# An antibody Fv against a galactitol-specific IIB component

The target was the galactitol-specific IIB component of a phosphotransferase system from Bacillota.

Target sequence: MKILTVCGAGQGTSLLLKMNIQEIADELDLDVEVDNTSISTAKTANADLILAGEYHAENAEELEKPVITVEDFMDKEEIKHKLEEFLKKGE

Starting Fv, with heavy (H:) and light (L:) chains each numbered sequentially: VH: EVQLVESGGGVVQPGGSLRLSCAVSGFTPINHWTHWVRQAPGKGLDWVSLIKADSGKTYYADSVKGRFTISRDSSKNSLYLQMNSLRTEDTALYYCAKSILLETPDGLSSGLIWGQGTMVTVSS VL: DIQMTQSPSSLSASVGDRVTITCRASQSISSDLNWYQQKPGKAPKLLIYVASTLYSGVPSRFSGSGSGTDFTLTISSLQPEDFATYYCQQKDNIPRTFGPGTKVDIK

The predicted pose of the binder on its target:
């Protein structure tokens, strides 16, 4: 499963976000690939899921891909809950 | 439903090689980890290896590192375990096991479903 | 690696008895513990996941509890078909290590 993140944060925050998503996936024995990108690149990218910050939410709705809006990218519990809700629907 | 059928077991001398196969049926669109787990006669369950299918990352128990290789053929939906430099302590029933997604009241978790196993006997 | 222990290693009990099996992890695993039942000559089957949730089709006489390092599996009224070996497995870390098993024999 390919996940793209659109956060606009610095490179260190993007790495931590990728690590948090990977940890959540490992708790579920789920195989994921996570990359960070811009909203414009995400429009043409191949992905199964996009995680975007709240200030990207309106632009993210144009992507025609599943989008999770994240309030705090440093909040692993928020990301975990929202990802689990997405996976329940995808089953 | 997902079903797992192991094959390729047999009797081999110490230092020999075997290749185990696991046929996976009941395809799902989301990839989950697949494992090899072994059980020596009259003993407990001993985790051997796992593969993350999409990333190709592999993990091994210390007892088999450098001797065993896990791989997958997605075109045949098959899992393999190449076993080299076999030792008498590798004698076991080898299970293929696949992770499945499970609902909880608070979110999600996972568990294993198992094949019936294939017997490997390493003896002189 | 996280070491798992189980107690007792074996037990004999009569039909209708209450049976309790314990599992201990060498470090906290939160509630990331599954229980498997293995009948003689058969593959293991999932019984309980996340310490206390029964897998589909598992009879309600089975229950699980615990968190952190100490976990229990309880059979409230032992039945003849419960003759098996029971394994715990931690899912907090790789490798996903198993307990040594508890064999339940009918007296």
């Amino acid at each position: 499963m390919k996940i793209l993140t659109v956060c606009g944060a610095g490179q260190g925050t993007s790495l931590l976000l990728k690590m948090n998503i990977q940890e959540i996936a490992d708790e579920l024995d789920l195989d994921v690939e996570v990359d960070n990108t811009s909203i414009s690149t995400a429009k043409t990218a191949n992905a199964d899921l996009i995680l975007a910050g709240e200030y990207h939410a309106e632009n993210a709705e144009e992507l025609e891909k599943p989008v999770i809006t994240v309030e705090d990218f440093m909040d692993k519990e928020e990301i975990k809950h929202k990802l689990e809700e997405f996976l329940k629907k995808g089953e | 439903e997902v079903q797992l059928v192991e094959s390729g077991g047999g009797v081999v001398q110490p230092g020999g090689s075997l290749r185990l196969s696991c046929a996976v049926s009941g395809f799902t669109p989301i990839n989950h980890w697949t494992h090899w787990v072994r059980q020596a006669p009259g003993k407990g369950l001993d985790w051997v290896s796992l593969i993350k299918a999409d990333s190709g990352k592999t993990y091994y128990a210390d007892s088999v590192k450098g001797r065993f290789t896990i791989s997958r053929d997605s075109s045949k939906n098959s899992l393999y375990l190449q076993m080299n430099s076999l030792r008498t302590e590798d004698t076991a029933l080898y299970y293929c096991a696949k992770s499945i997604l499970l609902e909880t009241p608070d979110g999600l978790s996972s568990g294993l479903i198992w094949g019936q196993g294939t017997m490997v006997t390493v003896s002189s | 690696d996280i070491q798992m222990t189980q107690s007792p290693s074996s037990l004999s009990a009569s039909v209708g008895d209450r049976v309790t099996i314990t599992c201990r992890a060498s470090q906290s695993i939160s509630s990331d513990l599954n229980w498997y039942q293995q009948k003689p000559g058969k593959a293991p089957k999932l019984l309980i996941y996340v310490a206390s949730t029964l897998y589909s089709g598992v009879p309600s006489r089975f229950s699980g509890s615990g968190s952190g390092t100490d976990f229990t599996l309880t059979i409230s009224s032992l039945q003849p078909e419960d003759f098996a070996t029971y394994y715990c497995q931690q899912k907090d870390n790789i490798p996903r290590t198993f307990g040594p098993g508890t064999k339940v024999d009918i007296k």

Every structure and every effect on binding described here came from computation, not from experiment.

## The target loop around D29 and D31

Trial 1 made the swap H:N31D in CDR-H1, and the variant was predicted to bind more weakly. The asparagine had rested against target D31 and shared a backbone-to-backbone hydrogen bond with it. Aspartate kept the bond but lost the packing, perhaps because two carboxylates make poor neighbours. The starting design remained the template, the running best on which each trial was built.

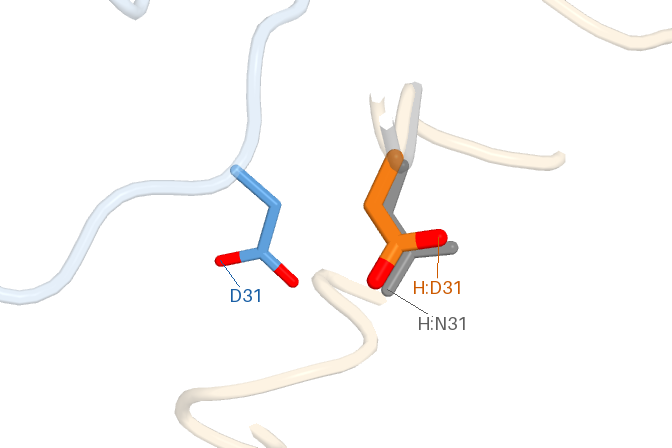
The H:N31D swap beside target D31, with the old side chain in gray, the new one in orange and the target in blue. The close-ups each come from a single predicted structure, whose polar contacts are dashed; the discussion ignores those that don't recur across predictions.

In trial 2, L:R96Y in CDR-L3 was predicted to diminish binding greatly. The arginine had formed a salt bridge with target D29 and a hydrogen bond to the backbone of target D26. The tyrosine variant could not be placed reliably, so its contacts were unknown, although a neutral ring could not have replaced the charge pairing. The swap was dropped.

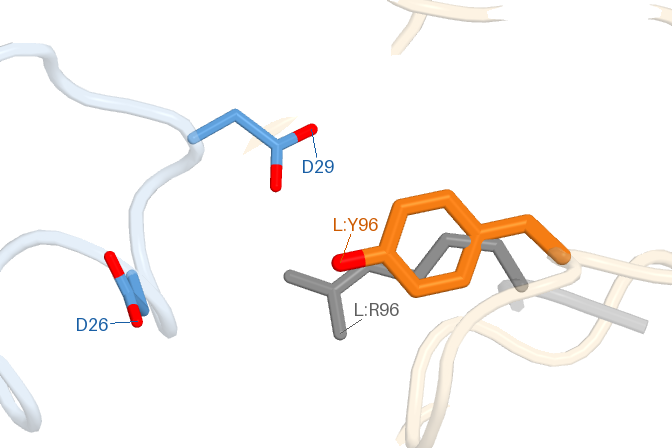
The L:R96Y swap with target D26 and D29.

Trial 3 combined H:N31D with H:H32L, and this design was expected to be a stronger binder. Histidine had lain against target L30 alone, whereas leucine covered both D29 and L30. H:D31 only grazed target L30, H:I30 moved from that residue to target L87, and H:W33 gained contact with L30. Since H:N31D alone had been unfavorable, the leucine probably supplied the gain, at least in this pairing, by fitting the loop more closely. Both swaps entered the template.

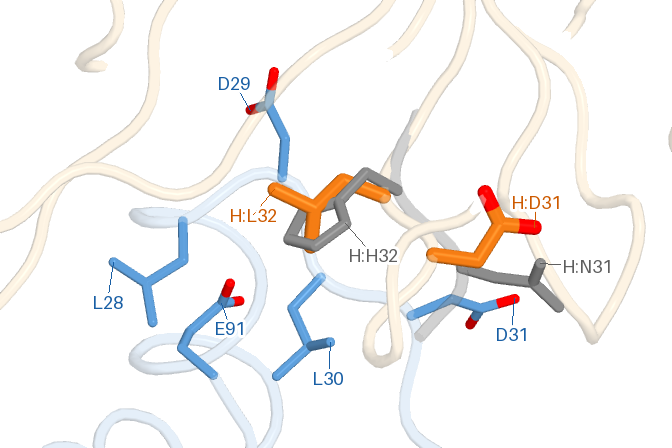
The H:H32L and H:N31D swaps with target L28, D29, L30, D31 and E91.

## The target strands and neighbouring loops

Trial 4 introduced H:D54Y in CDR-H2, which was predicted to boost binding. The aspartate had held a negative charge close to target D31. Tyrosine removed that charge, preserved the hydrogen bonds to target M1 and D31, and spread across target M1, D31, V32 and E33. Relief of repulsion and added packing were both plausible causes, and H:Y54 was carried forward.

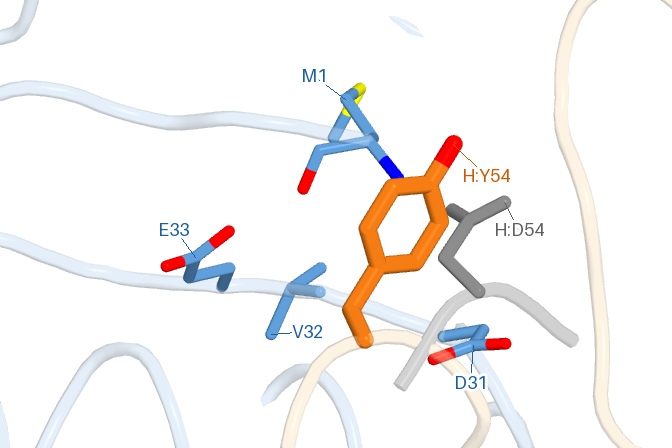
The H:D54Y swap with target M1, D31, V32 and E33.

Trial 5 paired H:P29R in CDR-H1 with L:T53N in CDR-L2, and the result was predicted to bind more tightly. Proline had merely brushed target G90, while arginine reached target D48 for a salt bridge and lay against E91. Neither residue at L:53 held a lasting contact with the target. The arginine was therefore the likelier contributor on this acidic surface, but the swaps were never tested apart. Both joined the template.

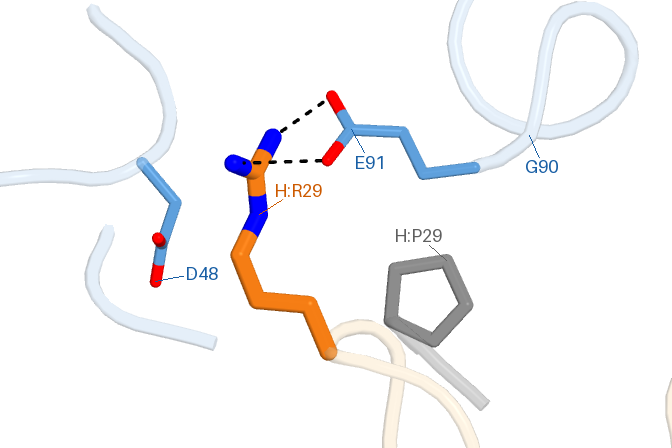
The H:P29R swap with target D48, G90 and E91.

## The light chain opposite target D29

The swap in trial 6, L:R96E, was predicted to be strongly deleterious. It replaced the salt bridge to target D29 with two neighbouring negative charges and removed the hydrogen bond to the target D26 backbone. Farther away, H:R29 lost its bridge to target D48. Together with the tyrosine result, this suggested that the site needed a positive hydrogen-bond donor. The template kept L:R96.

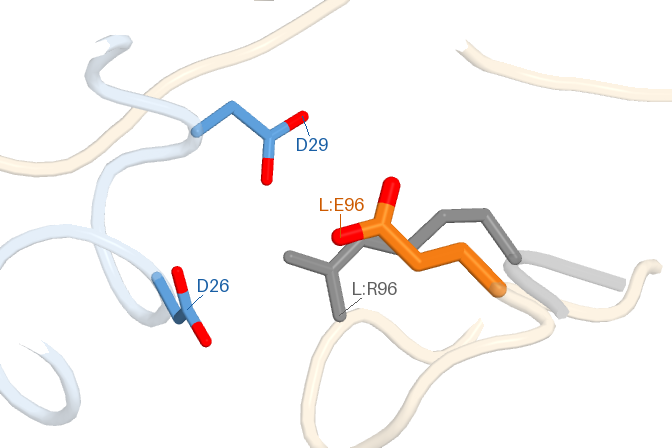
The L:R96E swap with target D26 and D29.

## The target's C-terminal helix

Trial 7 tested H:L108I in CDR-H3, giving what was expected to be a weaker binder. Leucine had nestled against target E84, L87 and K88, with its backbone hydrogen-bonded to E84. Isoleucine touched the same residues and added target L28, but the hydrogen bond disappeared, as did the H:R29 salt bridge. Branching closer to the backbone may have changed how the loop sat on the helix. The swap was not kept.

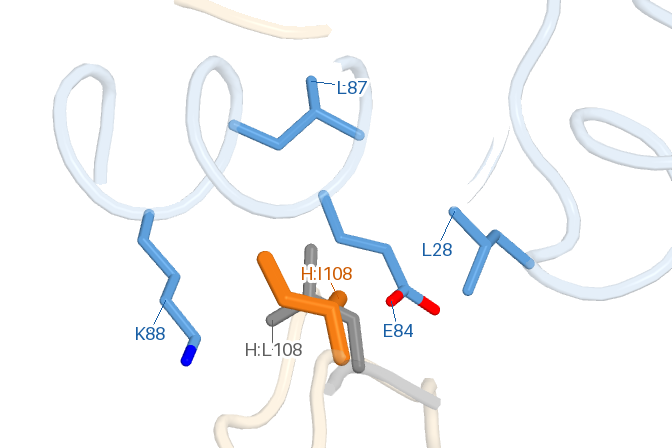
The H:L108I swap with target L28, E84, L87 and K88.

In trial 8, H:A53L in CDR-H2 accompanied H:L108I, and the pair was predicted to diminish binding. H:L53 made only the backbone hydrogen bond to target D31 that alanine had made, so its larger side chain found no new partner. H:I108 again lacked the bond to target E84. The leucine at H:53 evidently did not rescue the isoleucine, and the template stood.

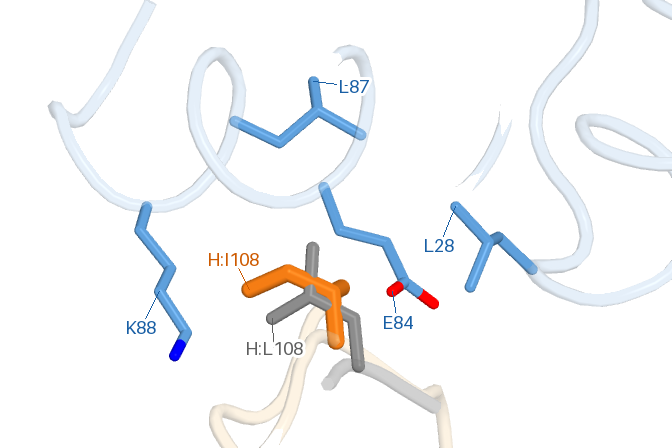
The H:L108I swap of trial 8 with target L28, E84, L87 and K88.

Trial 9 shortened a CDR-H1 side chain with H:I30V, which was predicted to be neutral. Isoleucine had leaned on target L87 and G90, and valine settled on target L30 instead. One nonpolar contact may have substituted for another. The H:R29 bridge to target D48 also vanished without a net penalty, a reason not to read too much into that bridge. The template retained H:I30.

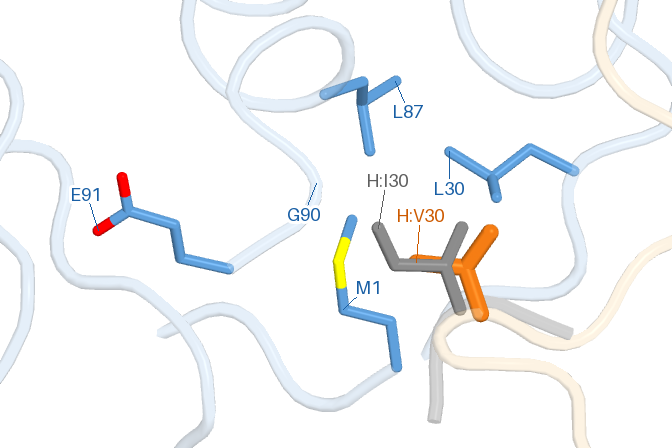
The H:I30V swap with target M1, L30, L87, G90 and E91.

## CDR-H2 along target D26 to E33

Trial 10 made H:L32H and H:Y54E together, and the variant was predicted to bind far more weakly. The restored histidine still contacted target D29 and L30. Glutamate, however, gave up the tyrosine's contacts with target M1 and K2 and brought a negative charge near E33. Repulsion was a reasonable explanation, though the reversal at H:32 could also have contributed. Neither swap was retained.

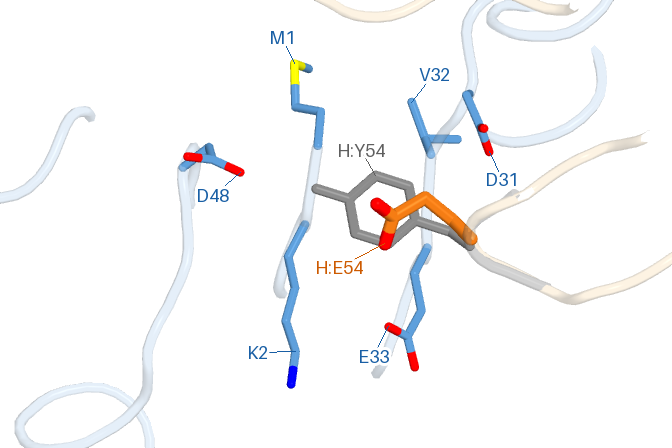
The H:Y54E swap with target M1, K2, D31, V32, E33 and D48.

For trial 11, H:K52H was combined with H:S109I in CDR-H3, and the design was expected to be a much weaker binder. Lysine had formed a salt bridge with target D26. The shorter, mostly uncharged histidine instead hydrogen-bonded to target D31 and the V32 backbone. H:109 only skimmed target L28 before and after, although neighbouring H:S110 lost its hydrogen bond to that residue. The missing salt bridge seemed the likeliest cause, without being isolated, and the template was unchanged.

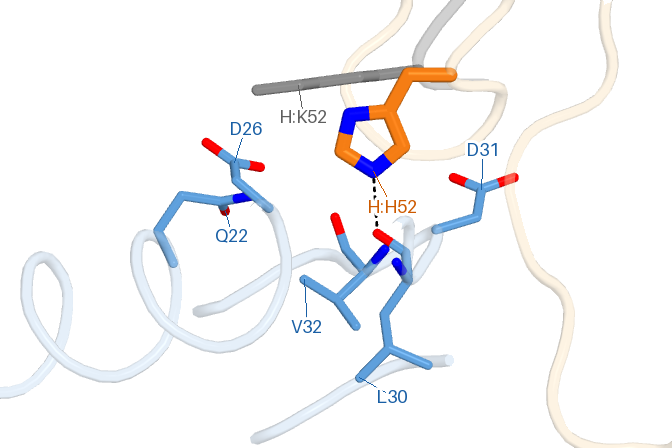
The H:K52H swap with target Q22, D26, L30, D31 and V32.

Trial 12, H:Y54T, was predicted to leave binding about the same. Threonine no longer reached target M1 or K2, but it stayed against V32 and E33 and added a side-chain hydrogen bond to target D31. An aromatic ring thus appeared dispensable, provided an uncharged residue could still engage this strand. H:Y54 stayed in the template.

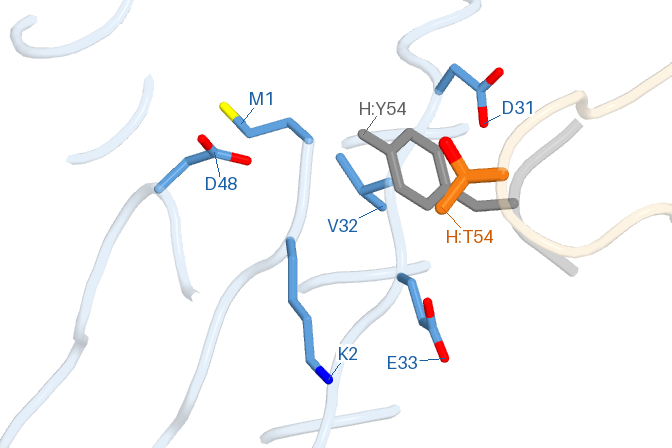
The H:Y54T swap with target M1, K2, D31, V32, E33 and D48.

## The helix and strand flanks of the site

Trial 13 changed adjacent CDR-H3 residues with H:G107D and H:L108F, a pair predicted to be highly deleterious. Glycine had scarcely met the target helix. Aspartate gained a salt bridge with target K80 but also sat near the like-charged E84. Phenylalanine kept contact with target E84 and K88 while losing L87 and the backbone hydrogen bond. Repulsion, lost glycine flexibility or an ill-fitting ring could each have mattered. Both swaps were discarded.

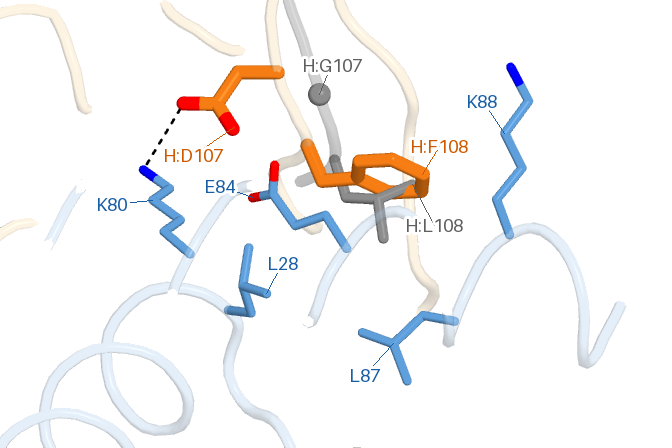
The H:L108F and H:G107D swaps with target L28, K80, E84, L87 and K88.

In trial 14, H:L32S and H:Y54N were predicted to diminish binding sharply. Serine hardly reached target D29 and L30, where leucine had packed. Asparagine held on to target D31 alone, without the V32 and E33 contacts shared by tyrosine and threonine. Packing thinned at both positions, which probably explained the loss, although the share of each was unknown. The template stayed as it was.

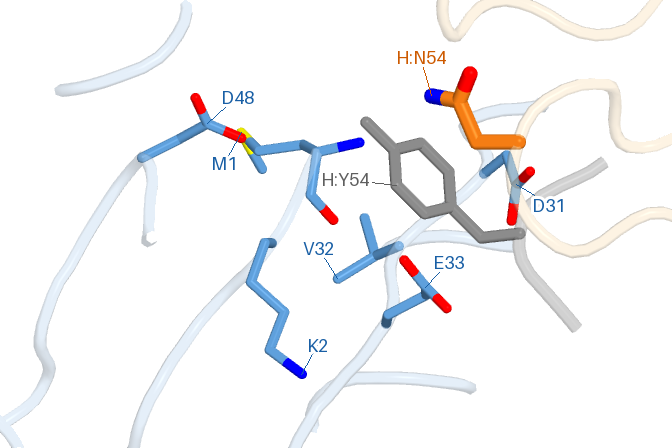
The H:Y54N swap with target M1, K2, D31, V32, E33 and D48.

Trial 15 added two positive charges through H:A53K and H:L108R, and the variant was predicted to bind much more weakly. Lysine made only the existing backbone hydrogen bond to target D31. Arginine formed a salt bridge with target E91 but lost the leucine's contact with L87 and its backbone bond to E84. Even on an acidic target, extra positive charge apparently could not make up for a poorer fit. Neither swap went forward.

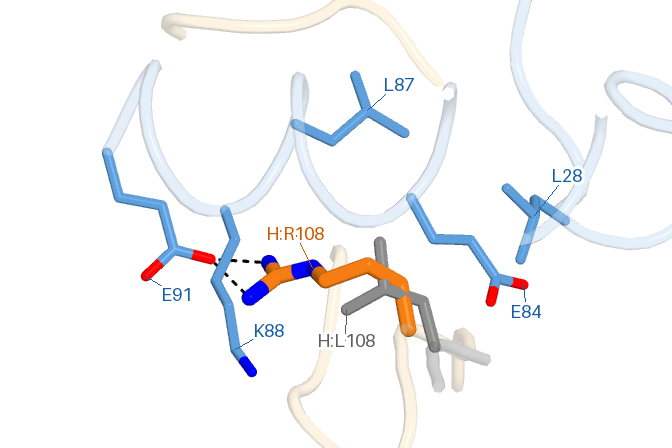
The H:L108R swap with target L28, E84, L87, K88 and E91.

## The heavy chain around target D29

With H:W33K in CDR-H1, the design in trial 16 was expected to be a far weaker binder. Tryptophan had stretched across target D26, D29 and D31 and shared a backbone-to-backbone hydrogen bond with D29. No trustworthy model of the lysine complex emerged, so new contacts could not explain the result. A flexible chain presumably could not replace the broad, rigid ring, and the template kept H:W33.

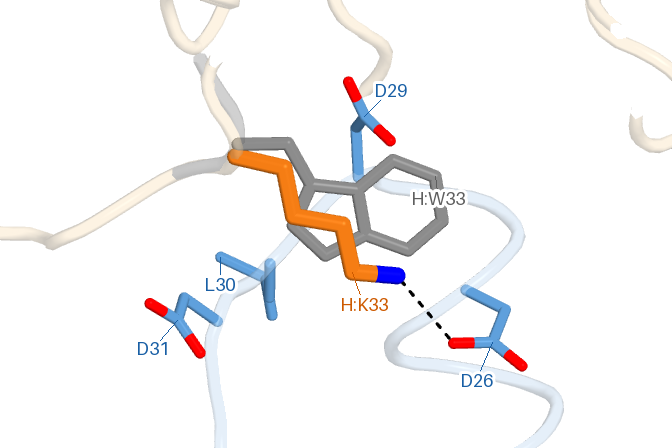
The H:W33K swap with target D26, D29, L30 and D31.

Trial 17 joined H:Y54R to H:S99D in CDR-H3, and the combination was predicted to be severely deleterious. Arginine preserved much of the tyrosine's packing and gained a salt bridge with target E33, though it lost the hydrogen bond to M1. At H:99, a hydrogen bond to target D29 gave way to a carboxylate beside that same acid. This repulsion plausibly outweighed the new bridge, but neither swap was tested alone. Both were set aside.

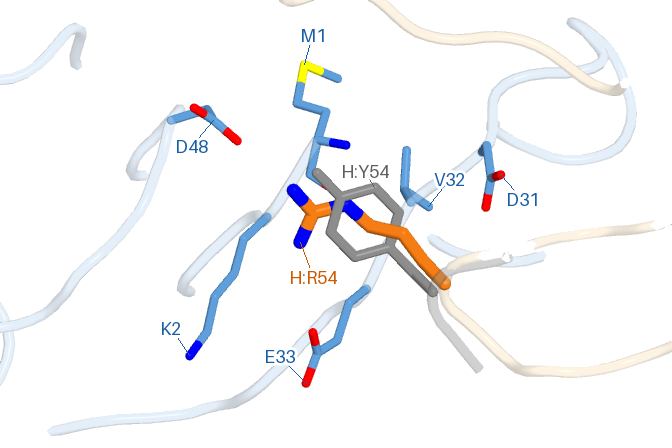
The H:Y54R swap with target M1, K2, D31, V32, E33 and D48.

## The interface as a whole

The best design overall was the template formed in trial 5, carrying H:P29R, H:N31D, H:H32L, H:D54Y and L:T53N. It was predicted to bind far more tightly than the starting Fv, and its interface was modelled with confidence.

Final design: VH: EVQLVESGGGVVQPGGSLRLSCAVSGFTRIDLWTHWVRQAPGKGLDWVSLIKAYSGKTYYADSVKGRFTISRDSSKNSLYLQMNSLRTEDTALYYCAKSILLETPDGLSSGLIWGQGTMVTVSS VL: DIQMTQSPSSLSASVGDRVTITCRASQSISSDLNWYQQKPGKAPKLLIYVASNLYSGVPSRFSGSGSGTDFTLTISSLQPEDFATYYCQQKDNIPRTFGPGTKVDIK

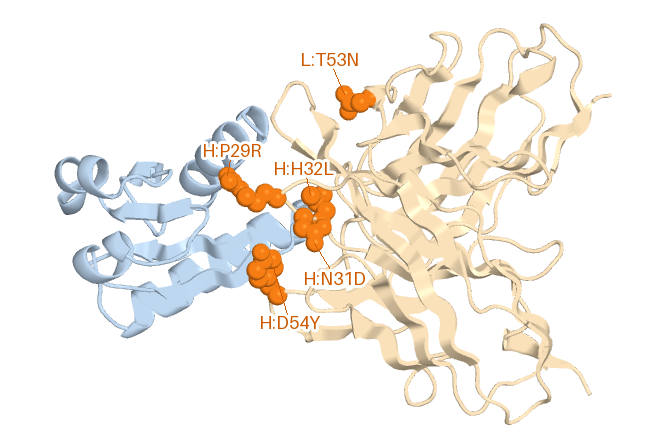
The whole final complex, with the target in pale blue, the binder in pale orange and the side chains that differ from the start as orange spheres.

The predictions favored a binder organized around the target's acidic D26 to D31 stretch. Target D29 was held by the positive side chains of L:R96 and L:K91, the latter never varied, and by the small hydrogen-bonding H:S99. H:K52 paired with target D26, the broad ring of H:W33 covered the stretch, and leucine at H:32 fitted against target D29 and L30.

On the flanks, the models preferred an uncharged residue at H:54 that reached target V32 and E33, with tyrosine and threonine serving about equally. They also preferred leucine at H:108, touching target L87 while its backbone bonded to E84. Either isoleucine or valine suited H:30, and arginine at H:29 was a likely but unproven help.

The predictions argued against acidic side chains at L:96 and, less directly, at H:54 and H:99. They also disfavored replacing H:W33, and designs that gave up the salt bridge to target D26 or traded close packing for a new charge pair at the edge of the site.